Scientist: The starting design is an 86-residue minibinder against an archaeal HTH arsR-type domain-containing protein.

Target: MIRMLKEAYHPNAFLSDLRNIRLGLTARTKILNFLEEKSQADAKTIAKGTGLHYGVVIHHLKLLEAEKIVERKGKRPHVWLLTGLGQKRLKY

Starting binder: QSKLSKEEKKKYLKKIIEAYDAFDKKFKKFYDKDDEDDEAIEKILNQGIQEFLKNGLLSDDGLSYNEREEIVMDKFDFVYILKKQQ

Predicted complex (target, then binder):
């Protein structure tokens, strides 16, 4: 019997300048998985889709942007999407 | 006494919830307007860190700004999740 006992984290949720605490990893994983499925979205849409607080989403998006995993485009509200770097770590 | 009592743990949780309520209220303005002002948002995030330091909820043990911010956001996400489960 094979049993999955631990939550799977997205590889790009682990950031180099952080201790990567468990709830932060979970939140970044939800955001990255959402952007994989939807291709792009503004922060409001991401918050609704992930069940995360809007301010928490903004916090994690800015952390991911600083490590070039995500980027934003357009005029406000900004549309967030995965970079080429963020997409390459997600392919398997 | 050096150990935290059940009442002291409740006091810390109450302070975290109060800080979260202030955070949530400030971000509601940006949410309602679809306005992503980076400077104003960074100020709100920093205010969360300062509130935690002031209330003894975060110790400054050589942590970077981003590490402090993540700890604060972890506690806020926890409160948000709890409030959603009602």
């Amino acid at each position: 019997m094979i049993r999955m006992l631990k939550e799977a984290y997205h590889p790009n949720a682990f950031l180099s300048d952080l201790r990567n605490i468990r709830l932060g990893l979970t939140a970044r994983t939800k955001i990255l998985n959402f952007l994989e499925e939807k291709s792009q979205a503004d922060a409001k849409t991401i918050a609704k889709g992930t069940g995360l607080h809007y301010g928490v989403v903004i916090h994690h998006l800015k952390l991911l942007e600083a490590e070039k995993i995500v980027e934003r485009k357009g005029k406000r509200p900004h549309v967030w999407l995965l970079t080429g770097l963020g997409q390459k770590r997600l392919k398997y | 006494q050096s150990k935290l009592s059940k009442e002291e743990k409740k006091k810390y949780l109450k302070k975290i919830i109060e800080a979260y309520d202030a955070f949530d209220k400030k971000f509601k303005k940006f949410y309602d307007k679809d306005d992503e002002d980076d400077e104003a948002i960074e100020k709100i995030l920093n205010q969360g860190i300062q509130e935690f330091l002031k209330n003894g909820l975060l110790s400054d043990d050589g942590l970077s700004y981003n590490e402090r911010e993540e700890i604060v956001m972890d506690k806020f996400d926890f409160v948000y999740i709890l409030k959603k489960q009602q």

How does it sit?

Colleague: The structures and binding outcomes here all come from computational prediction, not measurement. The binder's first helix lies along target His53, Tyr54 and Gly55. An acidic loop and the start of helix 2 meet target Lys44, Arg72 and Arg76, while helix 3 covers target His59 and the Leu18 to Leu23 loop.

Scientist: Each step mutates the parent sequence, the best binder so far. How does Phe27→Pro look for binding?

Colleague: Poor; predicted binding deteriorates sharply. Phe27 rests against target Tyr54 and Gly55, and with proline no reliable pose emerges. Proline probably disrupts helix 1 as well as removing that packing.

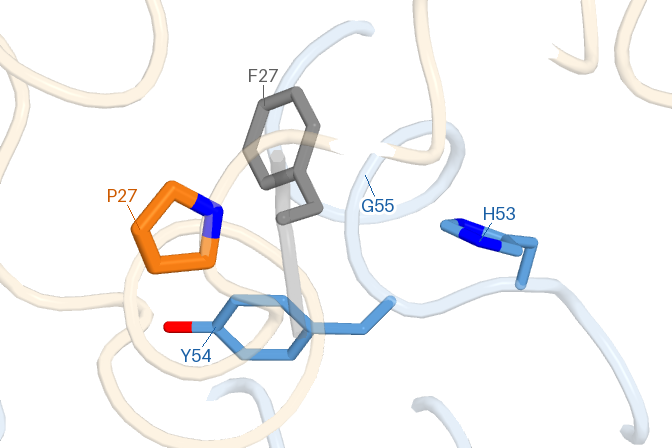
Phe27→Pro overlaid on the parent's pose near target His53, Tyr54 and Gly55, with the old side chain gray, the new orange and target residues blue. These views use one predicted model apiece and draw its polar contacts as dashes; the discussion ignores those that don't recur across predictions.

Scientist: Does Tyr31→Glu with Phe78→Tyr bind more tightly than the parent sequence?

Colleague: Yes, it is predicted to, and both carry forward. Glu31 in helix 1 still lies against target Lys44 and Tyr54, though a backbone hydrogen bond goes. Tyr78 in helix 3 newly grazes target Leu23, and binder Asp37 gains a salt bridge to target Arg76. Neither mutation can take sole credit.

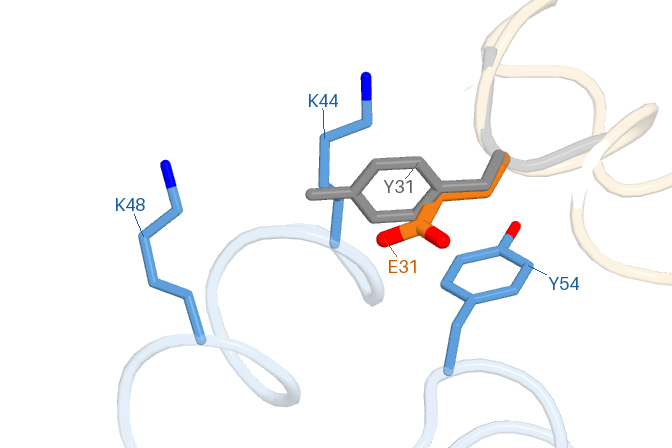
Tyr31→Glu beside target Lys44, Lys48 and Tyr54.

Scientist: What is the expected outcome of Phe23→Asn with Asp24→Asn?

Colleague: Much weaker binding is expected. In helix 1, Phe23 covers target His53 and Gly55, and Asp24 hydrogen-bonds to that histidine. The variant cannot be placed with confidence, perhaps because this patch needs the ring, the charge or both.

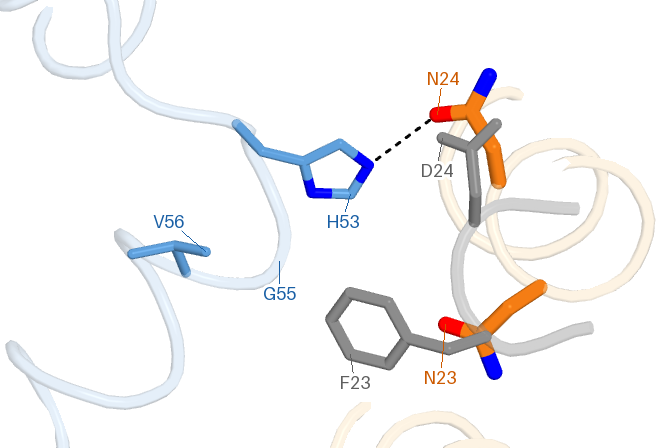
Phe23→Asn and Asp24→Asn near target His53, Gly55 and Val56.

Scientist: True or false: Glu36→Arg with Asn66→Leu would cost some binding.

Colleague: True, the predicted loss is large. Loop residue 36 leaves target Ile58, His78 and Trp80 for Asp42 and Tyr54, close to the like charge of target Lys44, and the binder shifts. In helix 3, Leu66 cannot keep asparagine's hydrogen bond to target Asp17. Either could be responsible.

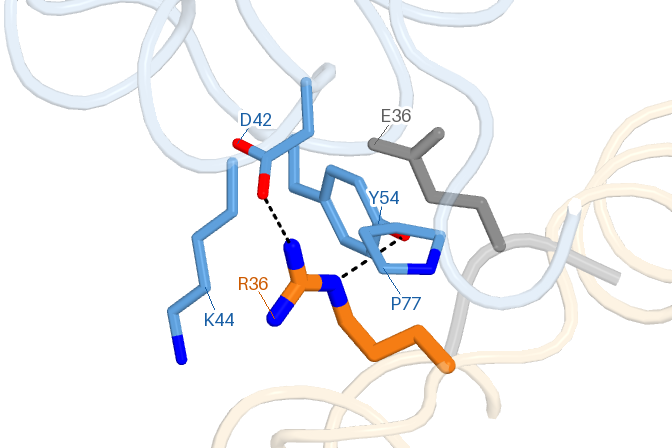
Glu36→Arg near target Asp42, Lys44 and Tyr54, with the parent overlaid on the new pose.

Scientist: How do Tyr20→Trp, Glu70→Ala and Met73→Ser look together?

Colleague: Poor; modelled binding falls steeply, with no dependable pose. Tyr20 meets target His53, Glu70 hydrogen-bonds to the target backbone from Arg19 to Ile21, and Met73 covers target Val56 and His59. Shortening two helix 3 side chains may strip that face, though tryptophan could also contribute.

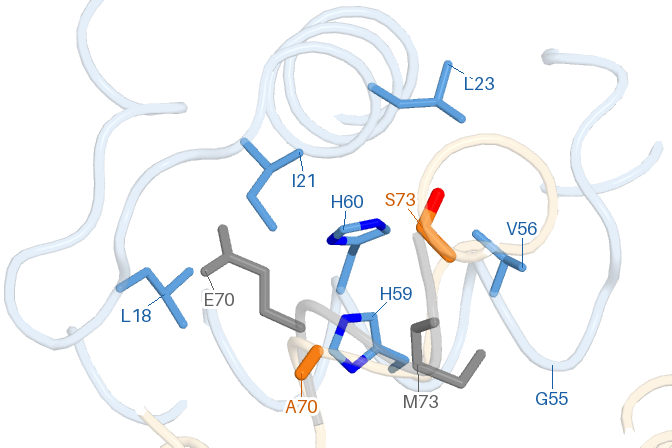
Glu70→Ala and Met73→Ser overlaid on the parent's pose near target Ile21, Val56 and His59.

Scientist: Does the Asp34→Tyr variant bind more tightly?

Colleague: No; predicted binding is far weaker. Loop residue Asp34 rests on target Pro77, near the like charge of target Asp42, whereas tyrosine only brushes target Arg76. The binder shifts and its Asp35 loses a salt bridge to that arginine, suggesting that the acidic loop is displaced.

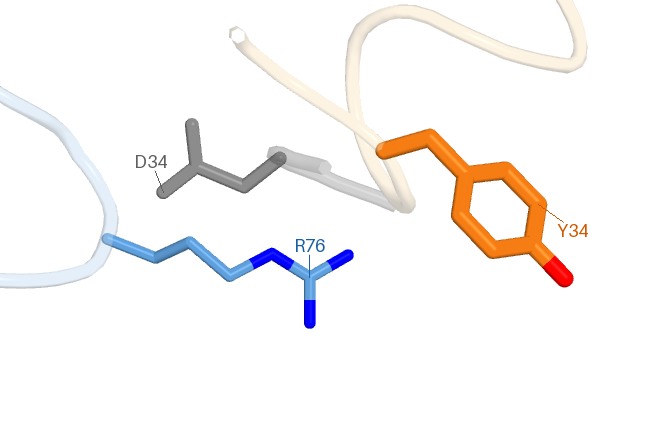
Asp34→Tyr near target Arg76, with the parent overlaid on the new pose.

Scientist: What should we expect from Asp38→Tyr?

Colleague: Greatly diminished binding is predicted, and the placement becomes uncertain. Asp38 in helix 2 forms salt bridges with target Lys62 and Arg72, a positive pair that a neutral ring probably cannot satisfy.

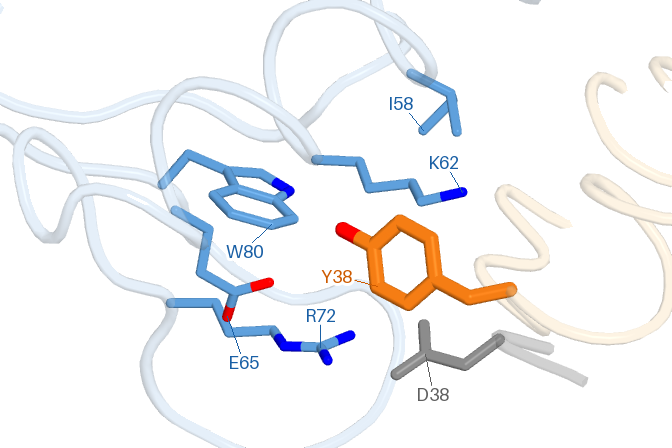
Asp38→Tyr near target Lys62 and Arg72.

Scientist: True or false: Glu69→Val would cost some binding.

Colleague: False; it gains predicted binding and joins the parent sequence. This helix 3 position gives up a hydrogen bond to target His59 but stays against the ring, which may suit a small nonpolar neighbour. Binder Glu67 also gains hydrogen bonds to target Asn20 and the Arg19 backbone.

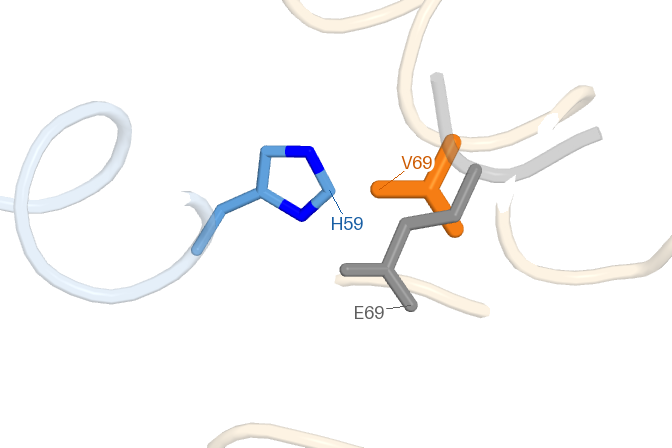
Glu69→Val beside target His59.

Scientist: How does Asn66→Lys with Tyr80→Phe look?

Colleague: Poor; computed binding drops a long way. In helix 3, Lys66 replaces a hydrogen bond to target Asp17 with a salt bridge but leaves target Leu63, and binder Glu67 loses its hold on target Leu18 and Asn20. Phe80 still covers target Leu52 and His53. That points toward position 66, though neither mutation is isolated.

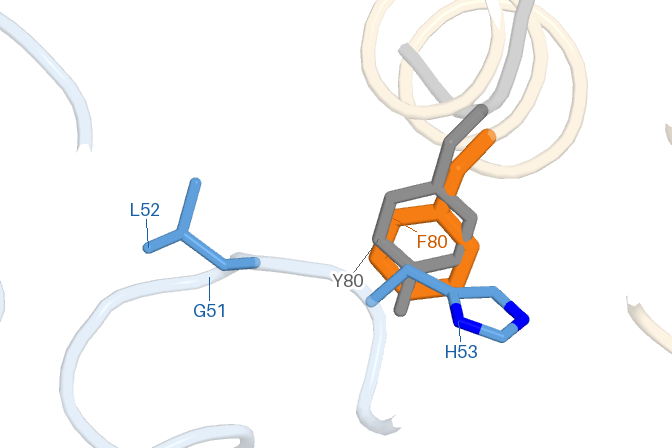
Tyr80→Phe near target Gly51, Leu52 and His53.

Scientist: Does the Glu31→Val variant bind more tightly than the parent sequence?

Colleague: No; modelled binding is much weaker. Valine still touches target Lys44 and Tyr54, but the backbone hydrogen bond to Lys44, present in this parent, disappears. Binder Asn66 and Glu67 lose contacts too. Valine's low helix propensity or lack of charge may be responsible.

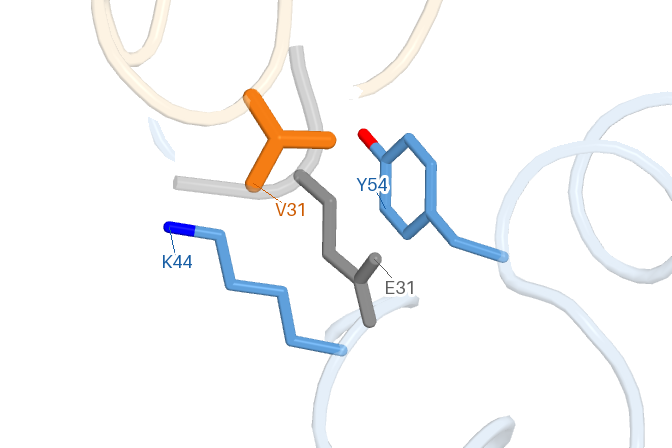
Glu31→Val beside target Lys44 and Tyr54.

Scientist: What is the expected outcome of Asp34→Gly?

Colleague: A large predicted loss. Asp34 now hydrogen-bonds to target Tyr54 and rests on Pro77, while glycine only skims target Arg76, Pro77 and His78. Since tyrosine also fares badly, the loop probably depends on aspartate's particular shape and polarity.

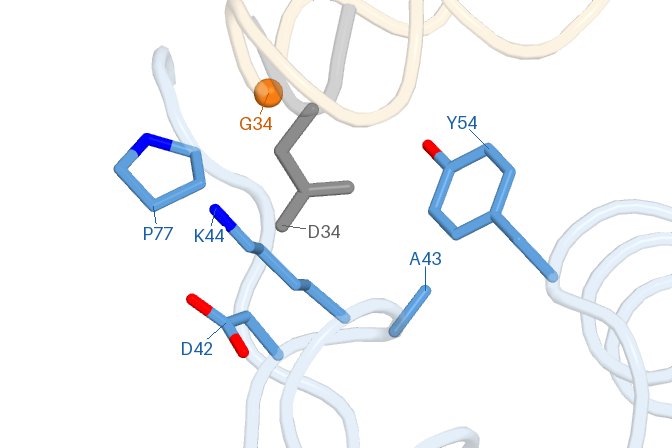
Asp34→Gly near target Asp42, Tyr54 and Pro77.

Scientist: True or false: Phe30→Leu would cost some binding.

Colleague: True, predicted binding falls. Phe30 in helix 1 only grazes target Tyr54, and leucine makes no lasting contact. Binder Asn66 and Glu67 lose hydrogen bonds elsewhere, but the small local change does not clearly explain the result.

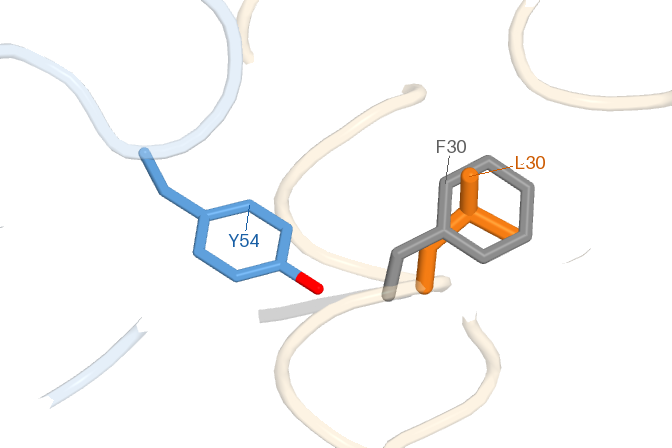
Phe30→Leu near target Tyr54.

Scientist: How does Glu70→Asn look?

Colleague: Poor; modelled binding deteriorates. Glu70 forms a salt bridge with target Arg28 and lies against target Leu18, Ile21, Leu23, His59 and Leu63. Asparagine keeps only the Leu23 contact and a hydrogen bond to His59, so the lost reach and charge probably matter.

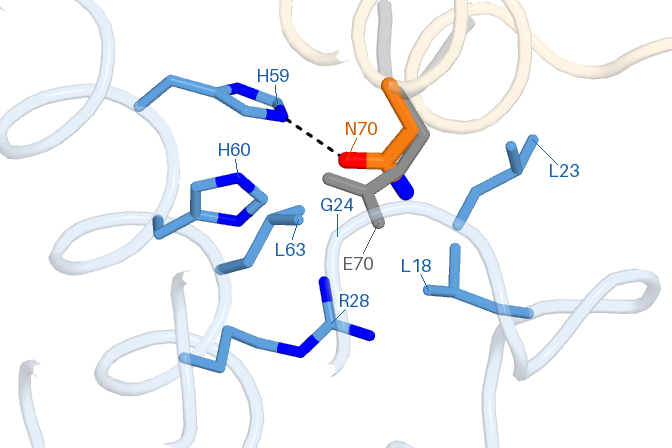
Glu70→Asn among target Leu23, Arg28 and His59.

Scientist: Does Glu67→Tyr give tighter binding?

Colleague: No; it is predicted to be far weaker. Glu67 in helix 3 hydrogen-bonds to target Asn20 and the backbone of Arg19 and Asn20. Tyrosine leans on target Arg19 and Ile21 without those bonds, suggesting that this loop prefers a carboxylate.

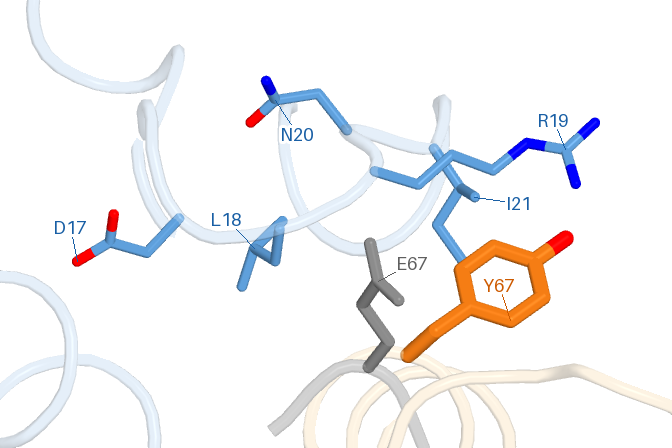
Glu67→Tyr beside the target loop from Asp17 to Ile21.

Scientist: What is expected of Phe27→Met, Leu45→Phe and Glu70→Asn together?

Colleague: Improved binding is predicted, and all three carry forward. Met27 lies against target His53 and Tyr54. In helix 2, Phe45 settles against target His59, which leucine hardly reaches. Asn70 hydrogen-bonds to that histidine and the target Leu23 backbone. Since Glu70→Asn alone is unfavorable, the gain probably comes from one or both of its companions, or from the combination.

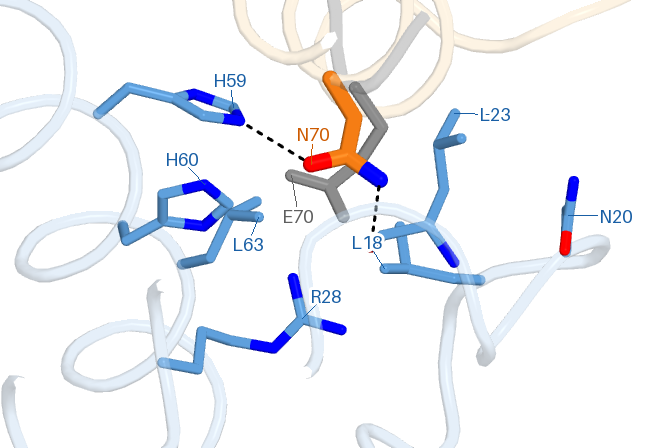
Glu70→Asn near target Leu23, Arg28 and His59.

Scientist: True or false: Phe23→Val, Glu31→Asp and Asp35→Glu would cost some binding.

Colleague: True; computed binding falls sharply, and no reliable pose remains. In the parent sequence, Phe23 covers target His53 and Gly55, Glu31 meets target Tyr54, and Asp35 pairs with target Arg76. Both variants lacking Phe23 fare badly, which makes its ring a suspect, but the altered lengths of the acids could matter too.

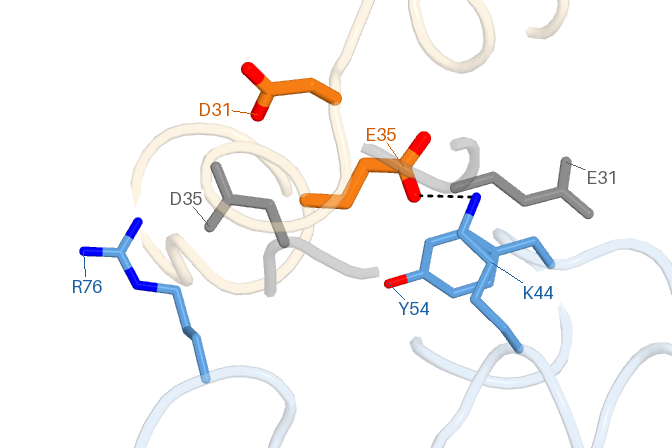
Asp35→Glu and Glu31→Asp near target Lys44, Tyr54 and Arg76.

Scientist: Which design is best overall?

Colleague: The one carrying Phe27→Met, Tyr31→Glu, Leu45→Phe, Glu69→Val, Glu70→Asn and Phe78→Tyr. It is predicted to bind far better than the start, with a confidently modelled interface.

Final binder: QSKLSKEEKKKYLKKIIEAYDAFDKKMKKFEDKDDEDDEAIEKIFNQGIQEFLKNGLLSDDGLSYNERVNIVMDKFDYVYILKKQQ

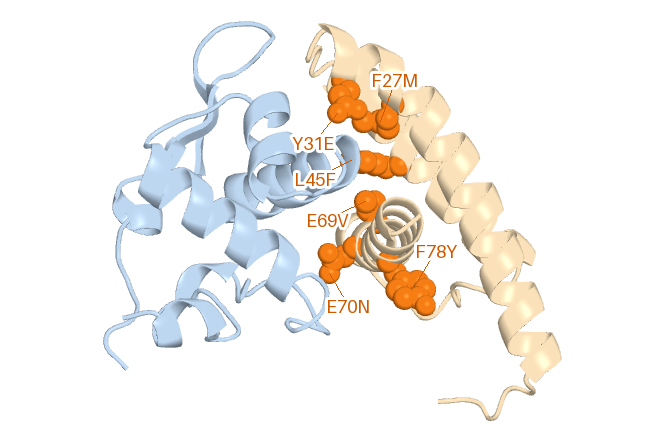
The final complex, with the target pale blue, the binder pale orange and side chains that differ from the start as orange spheres.

Scientist: So what does this target want from a binder?

Colleague: The predictions favor packing around two target histidines. His53 takes the binder's aromatic Tyr20, Phe23 and Tyr80, along with Met27 and a hydrogen bond from Asp24. His59 takes the binder's nonpolar Phe45, Val69 and Met73, with a hydrogen bond from Asn70.

They also favor acids at binder positions 34 to 38, facing target Lys44, Lys62, Arg72 and Arg76, and glutamates at 31 and 67 for target Tyr54 and the Arg19 loop respectively. They argue against proline at 27, leucine at 30, valine at 31, glycine at 34, and tyrosine in place of the acids at 34, 38 or 67. Asparagine at 70 comes out ahead only alongside the changes at 27 and 45.